Antibody Fv variants against small nuclear ribonucleoprotein G

Target, small nuclear ribonucleoprotein G: MAWLPVAEKAPLFPLSRLPRFMDKKLSLKLNGGRHVQGILRGFDPFMNLVIDECVEMATSGQQNNIGMVVIRGNSIIMLEALERV

Starting Fv: VH: EVQLQESGPSLVKPSQTLSLTCSVTGDSVSLNFWSWIRKFPGNKLEYMGYIGYDGKTYYHPSLKSRISITRDTSKNQYYLQLNSVTTEDTATYYCASGNLEVWGAGTTVTVSS VL: DIVLTQSPATLSVTPGDSVSLSCRASQSVDRNLHWYQQKSHESPRLLIKYASTLESGIPSRFSGSGSGTDFTLSINSVETEDFGMYFCQQTEDLPVTFGGGTKLEIK

Backbone model:
Amino acid sequence: MAWLPVAEKAPLFPLSRLPRFMDKKLSLKLNGGRHVQGILRGFDPFMNLVIDECVEMATSGQQNNIGMVVIRGNSIIMLEALERV
Amino acid sequence: EVQLQESGPSLVKPSQTLSLTCSVTGDSVSLNFWSWIRKFPGNKLEYMGYIGYDGKTYYHPSLKSRISITRDTSKNQYYLQLNSVTTEDTATYYCASGNLEVWGAGTTVTVSS
Amino acid sequence: DIVLTQSPATLSVTPGDSVSLSCRASQSVDRNLHWYQQKSHESPRLLIKYASTLESGIPSRFSGSGSGTDFTLSINSVETEDFGMYFCQQTEDLPVTFGGGTKLEIK
């Protein structure tokens, strides 16, 4: 079965879709123009995400390694799966 | 169209265990978070806890010693057990999706001798 | 635990009036504040999520505003079907907590 990556605004992203992206790389657009990428390791019912190998994508093109972080659900503007099928 | 329906006894004696079932249609219990909430007389709502798609649970600290939330993915059901009940556990009990977007109809449980 | 204080406890209005319901949090919940409606003998229904996002299927006369500690649910031109209880709920910190509710009733 082929997956089609879909970028969706976080308030509209259905929670039931997140389990299929466990251990997959995600791209997240956050409040304040911040952009991070990393591997989904966990989440709670309120879209708080544990992201591993998290990298912040600076506007300069510089990539800042952050490690394992919790991304607050309310700070997520856009969520996109980076895995292709 | 996700639907949830609570079932179980309406009357439980003090010191017994309250056991409720939530039957889920239109979604898979194995793919989401599922919550229990109760509403006391006087309109006070209390979040009791959840069970996740991975089987992990969260319980309200005040209930942690008495509560158990479990699931049976083959029956598409999840369950509440509340041990050692008292009259203070009299409430309407609701099951709901983990983000509380979809709620069951609720079932009123009275704890009385 | 984060305490949510709703006011007023009861609000009596005539259909067609516009009203505002208040929810105040004991500490910042950012925008992790949600609003529910519960009519007699029904389960709660989500109206507003994340302070201001209208849930699908909810009439546009409902709106939410605020961030941090002070939040408002507004109903523009109350309809007879809107009478009932309104609860705010926060998801900033565990445990999840609810406000004590505001009863919207017909004058």

The target site comprises Pro11, Leu15, Ser16, Pro19, Arg20 and Asn74 in helices, Phe43 and Asp44 in a strand, and Met22, Pro45, Phe46 and Arg72 in loops. Numbering runs sequentially along each chain and follows no antibody convention. All structures and binding effects here are predicted by computation, not measured at the bench. The starting Fv, which the model cannot place reliably on the target, is the first lead, and each variant is built on and compared with the current lead.

1. With tyrosine in place of light-chain Asp30, in CDR-L1, predicted binding is essentially unchanged. A small acid becomes a large aromatic residue, but neither version settles into a trustworthy position, so there are no contacts to interpret. Aspartate stays.

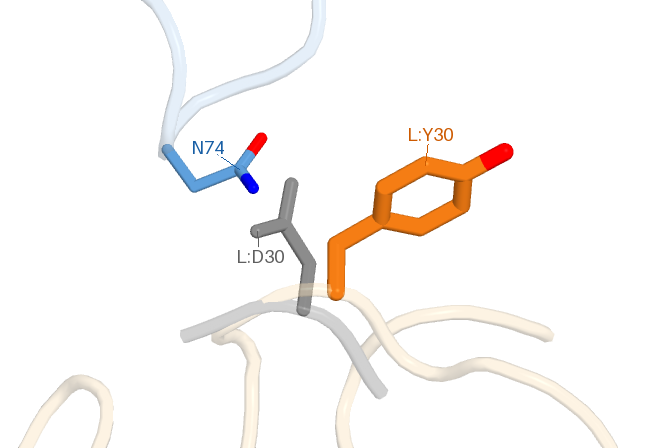
Tyrosine (orange) in place of light-chain Asp30 (gray), with target Asn74 (blue). Here and below, any dashes link polar atoms that lie close in one sampled model; the text follows the consensus of the predictions, so the two can differ.

2. Proline in place of heavy-chain Tyr53, in CDR-H2, underperforms in silico. Proline removes the aromatic ring and restricts the loop backbone. Either could matter, but the complex remains too uncertain to tell, and the mutation is dropped.

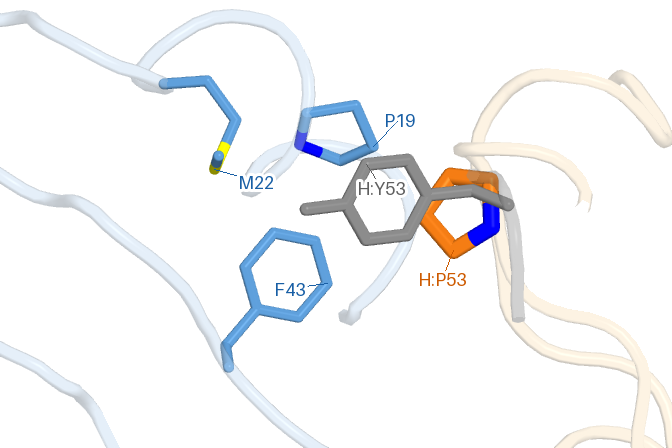
Proline in place of heavy-chain Tyr53, with target Pro19, Met22 and Phe43.

3. Isoleucine in place of light-chain Tyr50, in CDR-L2, leaves predicted affinity about where it was. Exchanging the phenol for a branched aliphatic group still yields no dependable binding mode, and the starting Fv remains the current lead.

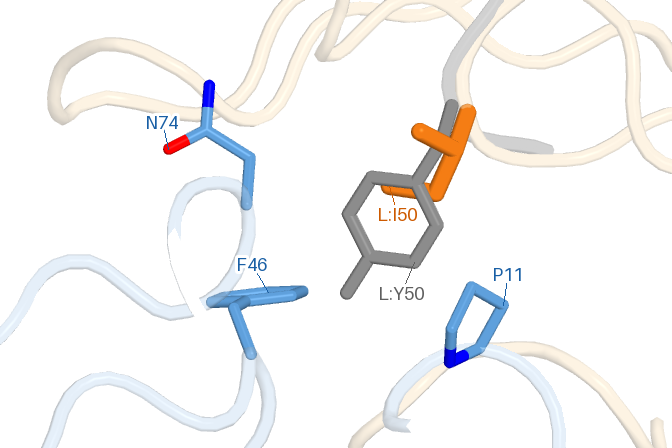
Isoleucine in place of light-chain Tyr50, with target Pro11, Phe46 and Asn74.

4. With tryptophan in place of heavy-chain Tyr53, predicted affinity increases. The Fv now takes up a defined position, with the indole lying against target Pro19, Met22 and Phe43. These residues form a nonpolar patch, which the broad double ring probably covers better than tyrosine or proline can. This variant becomes the current lead.

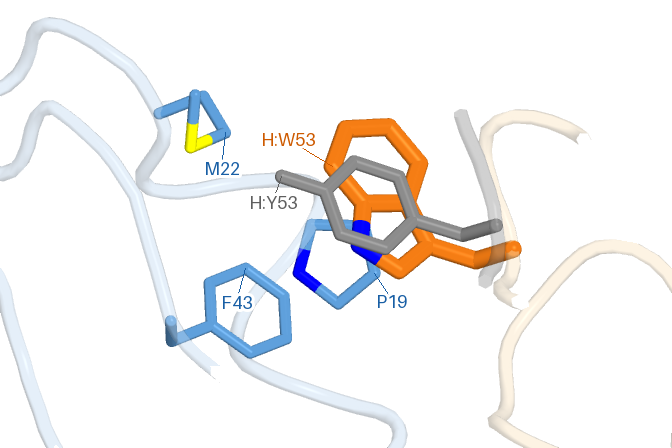
Tryptophan in place of heavy-chain Tyr53, with target Pro19, Met22 and Phe43.

5. Histidine in place of light-chain Thr91, in CDR-L3, outperforms the current lead in silico. Both side chains meet target Phe46, but a flat imidazole may suit the phenyl ring better. Heavy-chain Asn99 also reaches that ring. Light-chain Asp30 gains a salt bridge to target Arg72 and light-chain Asn32 a hydrogen bond to target Asn74, while light-chain Glu92 loses its backbone hydrogen bond to the arginine. The benefit may be spread over these shifts. Histidine is carried forward.

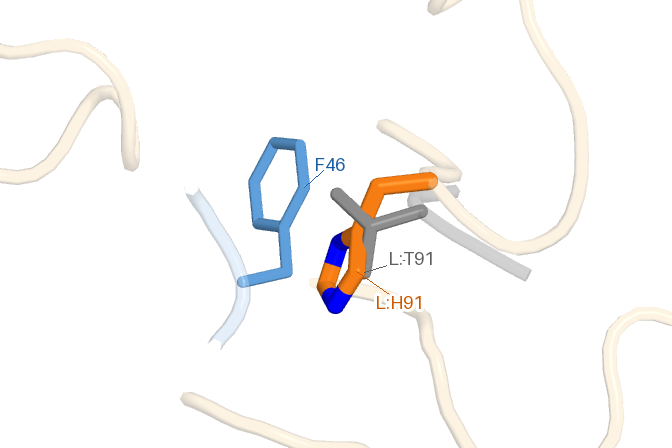
Histidine in place of light-chain Thr91, with target Phe46.

6. This variant has methionine in place of heavy-chain Leu31 (CDR-H1) and threonine in place of light-chain Arg31 (CDR-L1), and its predicted affinity is higher. The leucine only grazes target Leu15, Ser16 and Pro19, whereas the longer, flexible methionine rests against Pro19 and Arg20. The threonine hydrogen-bonds to target Asn74, whose backbone the arginine had engaged. Heavy-chain Asn99 moves from target Phe46 to Leu15, light-chain Thr53 meets target Pro11, and the bonds just gained by light-chain Asp30 and Asn32 disappear. Neither mutation can be credited alone, and both join the current lead.

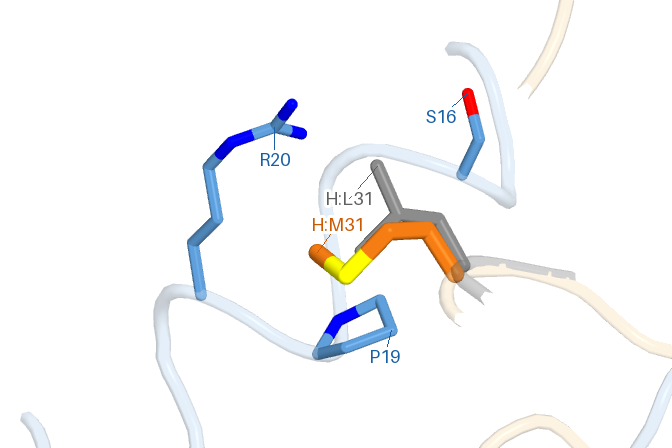
Methionine in place of heavy-chain Leu31, with target Ser16, Pro19 and Arg20.

7. With tyrosine in place of light-chain Asp30 and serine in place of light-chain Asn32, both in CDR-L1, predicted binding is reduced. The tyrosine merely brushes target Asn74, to which the aspartate was hydrogen-bonded, and light-chain Thr31 loses its bond there too. Heavy-chain Met31 leaves target Arg20. New hydrogen bonds, from the serine to target Asn74 and from the light-chain Glu92 backbone to target Arg72, apparently do not compensate. This variant cannot separate the two mutations, and neither is kept.

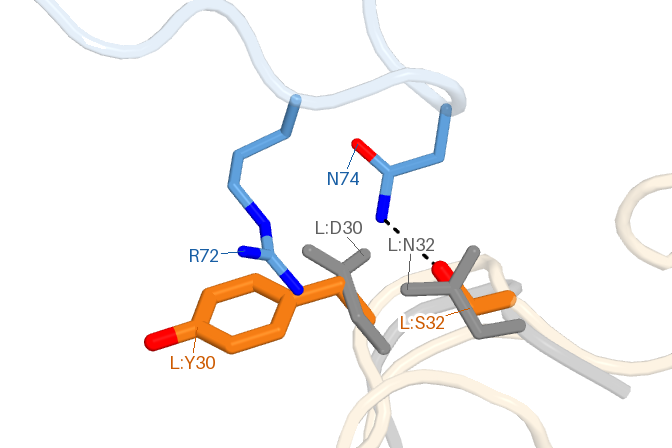
Tyrosine in place of light-chain Asp30 and serine in place of light-chain Asn32, with target Arg72 and Asn74.

8. Tyrosine in place of heavy-chain Gly98 (CDR-H3), together with valine in place of light-chain Asp30, makes the Fv far less likely to bind, by the model. It no longer docks in any reliable way. The glycine lies just within reach of target Pro45 and Phe46, where a ring may not fit, and valine cannot reproduce the aspartate's hydrogen bond to target Asn74. Either could contribute, and both are discarded.

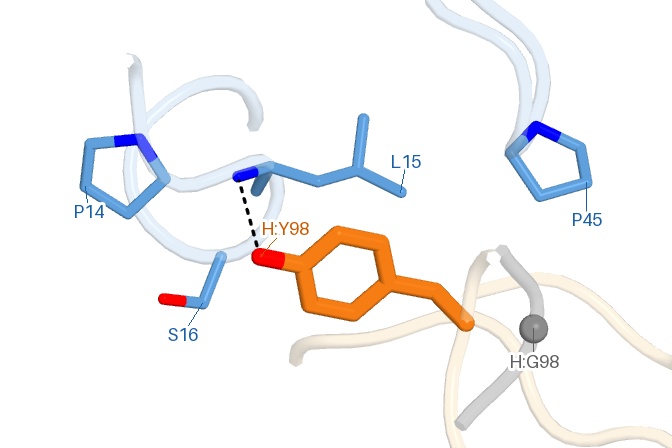
Tyrosine in place of heavy-chain Gly98, with target Pro14, Leu15, Ser16 and Pro45.

9. With methionine in place of heavy-chain Phe33, in CDR-H1, predicted affinity decreases sharply. Methionine touches the same target residues, Leu15, Phe43, Asp44 and Pro45, so the contacts alone do not explain the drop. A rigid, flat ring may fill this space in a way that a flexible chain cannot. Phenylalanine stays.

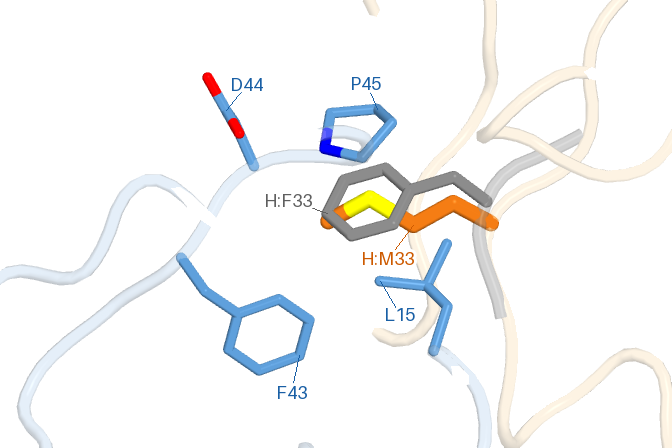
Methionine in place of heavy-chain Phe33, with target Leu15, Phe43, Asp44 and Pro45.

10. Leucine in place of light-chain Tyr50 performs on a par with the current lead in silico. It still lies against target Asn74 but lacks the tyrosine's hydrogen bond to the target Phe46 backbone. Light-chain Asp30 regains its salt bridge to target Arg72, while light-chain Thr53 parts from target Pro11. The tyrosine's bond seems dispensable, or its loss is offset. The lead is unchanged.

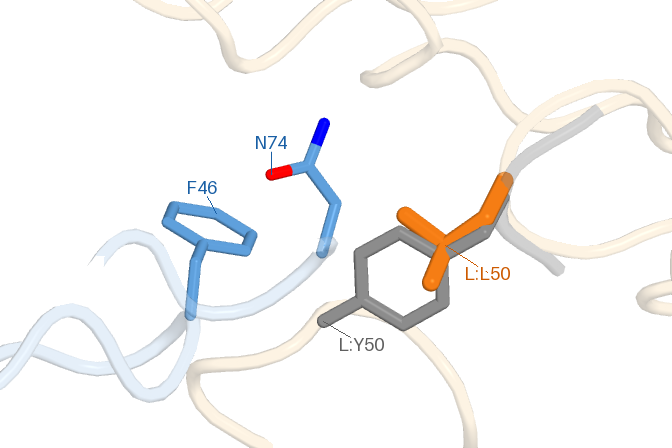
Leucine in place of light-chain Tyr50, with target Phe46 and Asn74.

11. For isoleucine in place of heavy-chain Phe33 with valine in place of light-chain Thr53 (CDR-L2), predicted affinity is much lower. The isoleucine keeps the ring's neighbours, the valine makes weaker contact with target Pro11 than threonine does, and light-chain Asp30 pairs with target Arg72. Given variant 9, loss of the phenyl ring is the likelier cause, though the valine is not tested alone. Neither is retained.

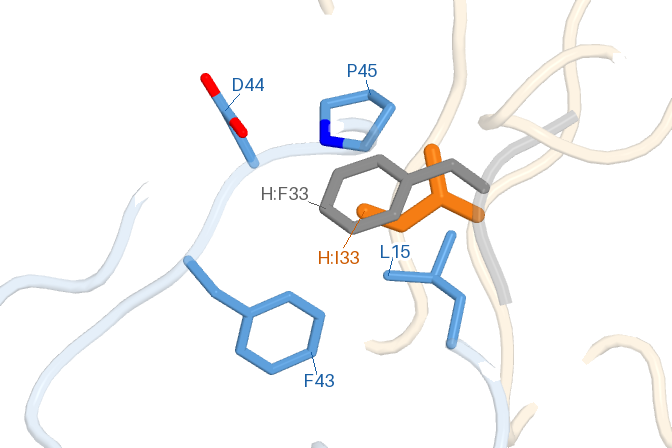
Isoleucine in place of heavy-chain Phe33, with target Leu15, Phe43, Asp44 and Pro45.

12. Serine in place of light-chain Asn32, now on its own, underperforms in silico. Close packing against target Asn74 gives way to a hydrogen bond, and the light-chain Glu92 backbone gains one to target Arg72. The asparagine's greater bulk may be worth more than these bonds, which must compete with water. Serine could therefore account for at least part of the result in variant 7. Asparagine stays.

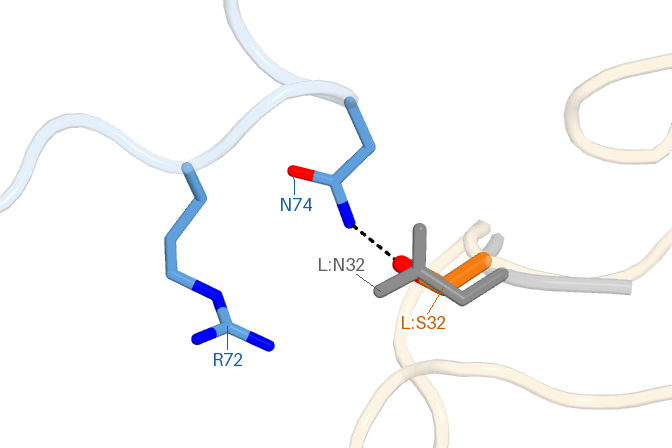
Serine in place of light-chain Asn32, with target Arg72 and Asn74.

13. With histidine in place of heavy-chain Phe33, predicted binding is greatly reduced. The smaller, more polar ring still meets target Phe43, Asp44 and Pro45 but no longer reaches Leu15, and light-chain Asp30 loses its hydrogen bond to target Asn74. Aromaticity alone seems insufficient here, so size and hydrophobicity probably count too. The mutation is dropped.

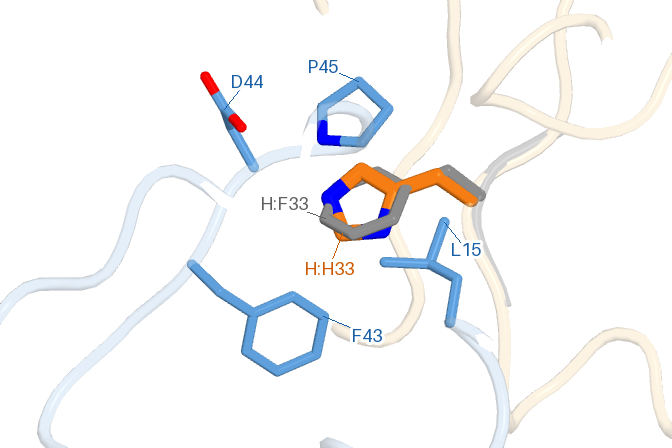
Histidine in place of heavy-chain Phe33, with target Leu15, Phe43, Asp44 and Pro45.

14. Serine in place of light-chain Asp30 gives much the same predicted affinity. Its hydroxyl preserves the hydrogen bond to target Asn74, suggesting that a negative charge is not required. The light-chain Glu92 backbone bonds to target Arg72, and light-chain Thr53 loses touch with target Pro11. The current lead stands.

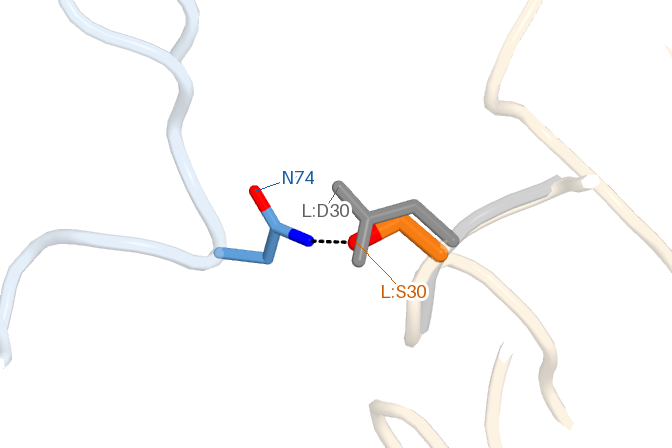
Serine in place of light-chain Asp30, with target Asn74.

15. With methionine in place of heavy-chain Trp53, predicted affinity decreases steeply. Methionine keeps target Pro19 and Phe43 but exchanges Met22 for Leu15. Other contacts loosen: heavy-chain Met31 and Asn32 separate from target Arg20 and Ser16, respectively, and light-chain Thr53 from target Pro11. The indole appears to seat the wider interface as well as cover its own patch. Tryptophan stays.

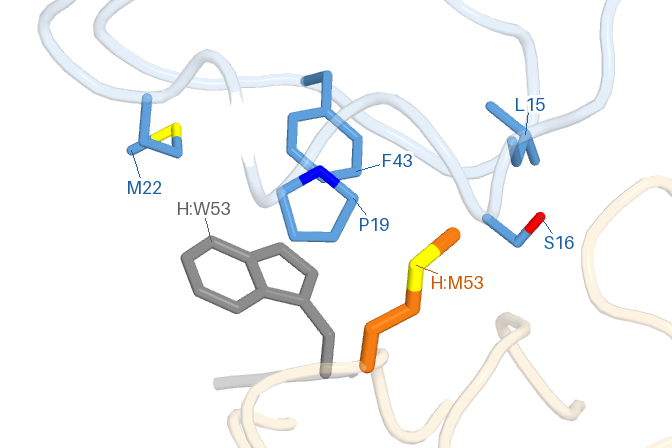
Methionine in place of heavy-chain Trp53, with target Leu15, Ser16, Pro19, Met22 and Phe43.

16. A variant with isoleucine in place of heavy-chain Gly98 and threonine in place of light-chain Asn32 is much less likely to bind, by the model. No credible complex remains, so the glycine's light contact with target Pro45 and Phe46 and the asparagine's fit against target Asn74 have no counterpart to inspect. As in variant 8, crowding at the glycine position is plausible, but a second mutation again clouds the inference. Both are set aside.

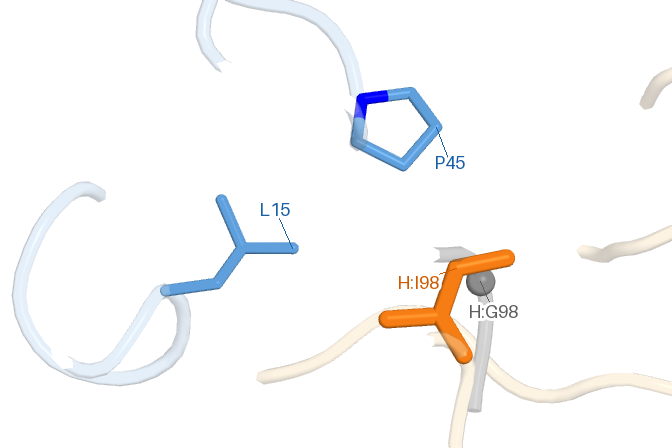
Isoleucine in place of heavy-chain Gly98, with target Leu15 and Pro45.

17. With serine in place of heavy-chain Asn32 (CDR-H1) and isoleucine in place of light-chain His91, predicted affinity is lower. The positions keep their respective target partners, Ser16 and Phe46. Heavy-chain Asn99 loses target Leu15, while light-chain Tyr50 picks up target Gly73 and the light-chain Glu92 backbone bonds to target Arg72. Losing the imidazole may matter, but the contacts single out neither mutation, and neither is kept.

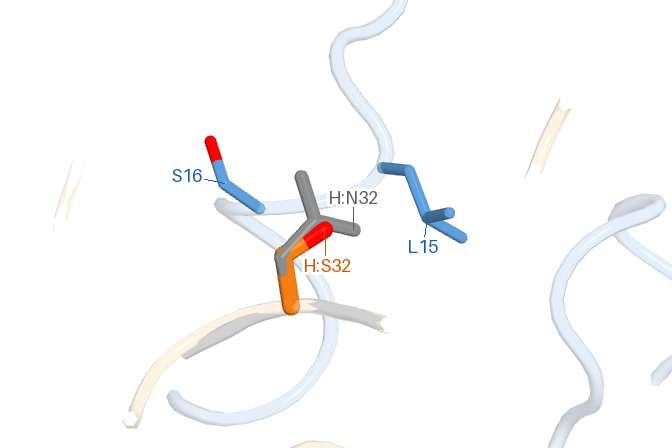
Serine in place of heavy-chain Asn32, with target Leu15 and Ser16.

The best design overall is variant 6: VH: EVQLQESGPSLVKPSQTLSLTCSVTGDSVSMNFWSWIRKFPGNKLEYMGYIGWDGKTYYHPSLKSRISITRDTSKNQYYLQLNSVTTEDTATYYCASGNLEVWGAGTTVTVSS VL: DIVLTQSPATLSVTPGDSVSLSCRASQSVDTNLHWYQQKSHESPRLLIKYASTLESGIPSRFSGSGSGTDFTLSINSVETEDFGMYFCQQHEDLPVTFGGGTKLEIK

It carries tryptophan in place of heavy-chain Tyr53, methionine in place of heavy-chain Leu31, histidine in place of light-chain Thr91 and threonine in place of light-chain Arg31. Its predicted affinity is far higher than that of the starting Fv, although the interface is modelled with only moderate confidence.

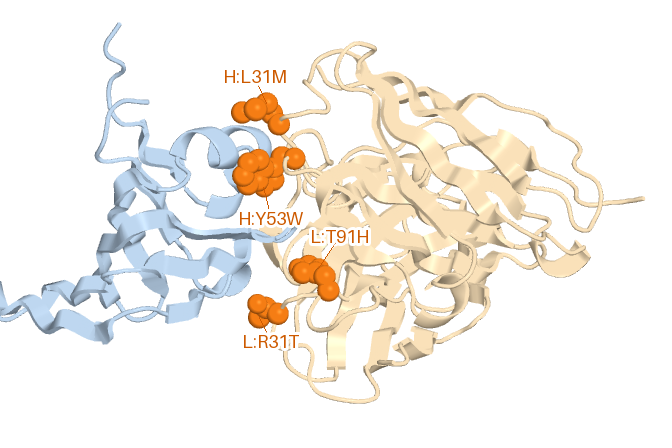
The whole final complex, with the target pale blue, the Fv pale orange and the side chains that differ from the start as orange spheres.

Against this target, the predictions chiefly favor large hydrophobic rings at two heavy-chain positions: Trp53 over target Pro19, Met22 and Phe43, and Phe33 against target Leu15, Phe43, Asp44 and Pro45. They also favor light-chain His91 beside target Phe46 and, as a pair, heavy-chain Met31 at target Pro19 and Arg20 with light-chain Thr31 at target Asn74.

Around target Asn74, the model prefers asparagine to serine at light-chain position 32, but accepts aspartate or serine at light-chain position 30 and tyrosine or leucine at light-chain position 50. Several other contacts are present but untested, including the salt bridge from light-chain Glu92 to target Arg72 and the hydrogen bond from light-chain Lys49 to the target Pro11 backbone.

The predictions argue against aliphatic replacements for heavy-chain Trp53 or Phe33, and against a smaller, polar ring at the latter. Heavy-chain Gly98 is probably best left small, though that evidence comes only from double mutations. Overall, they favor well-fitted rings on the target's nonpolar surface over extra hydrogen bonds to its polar residues.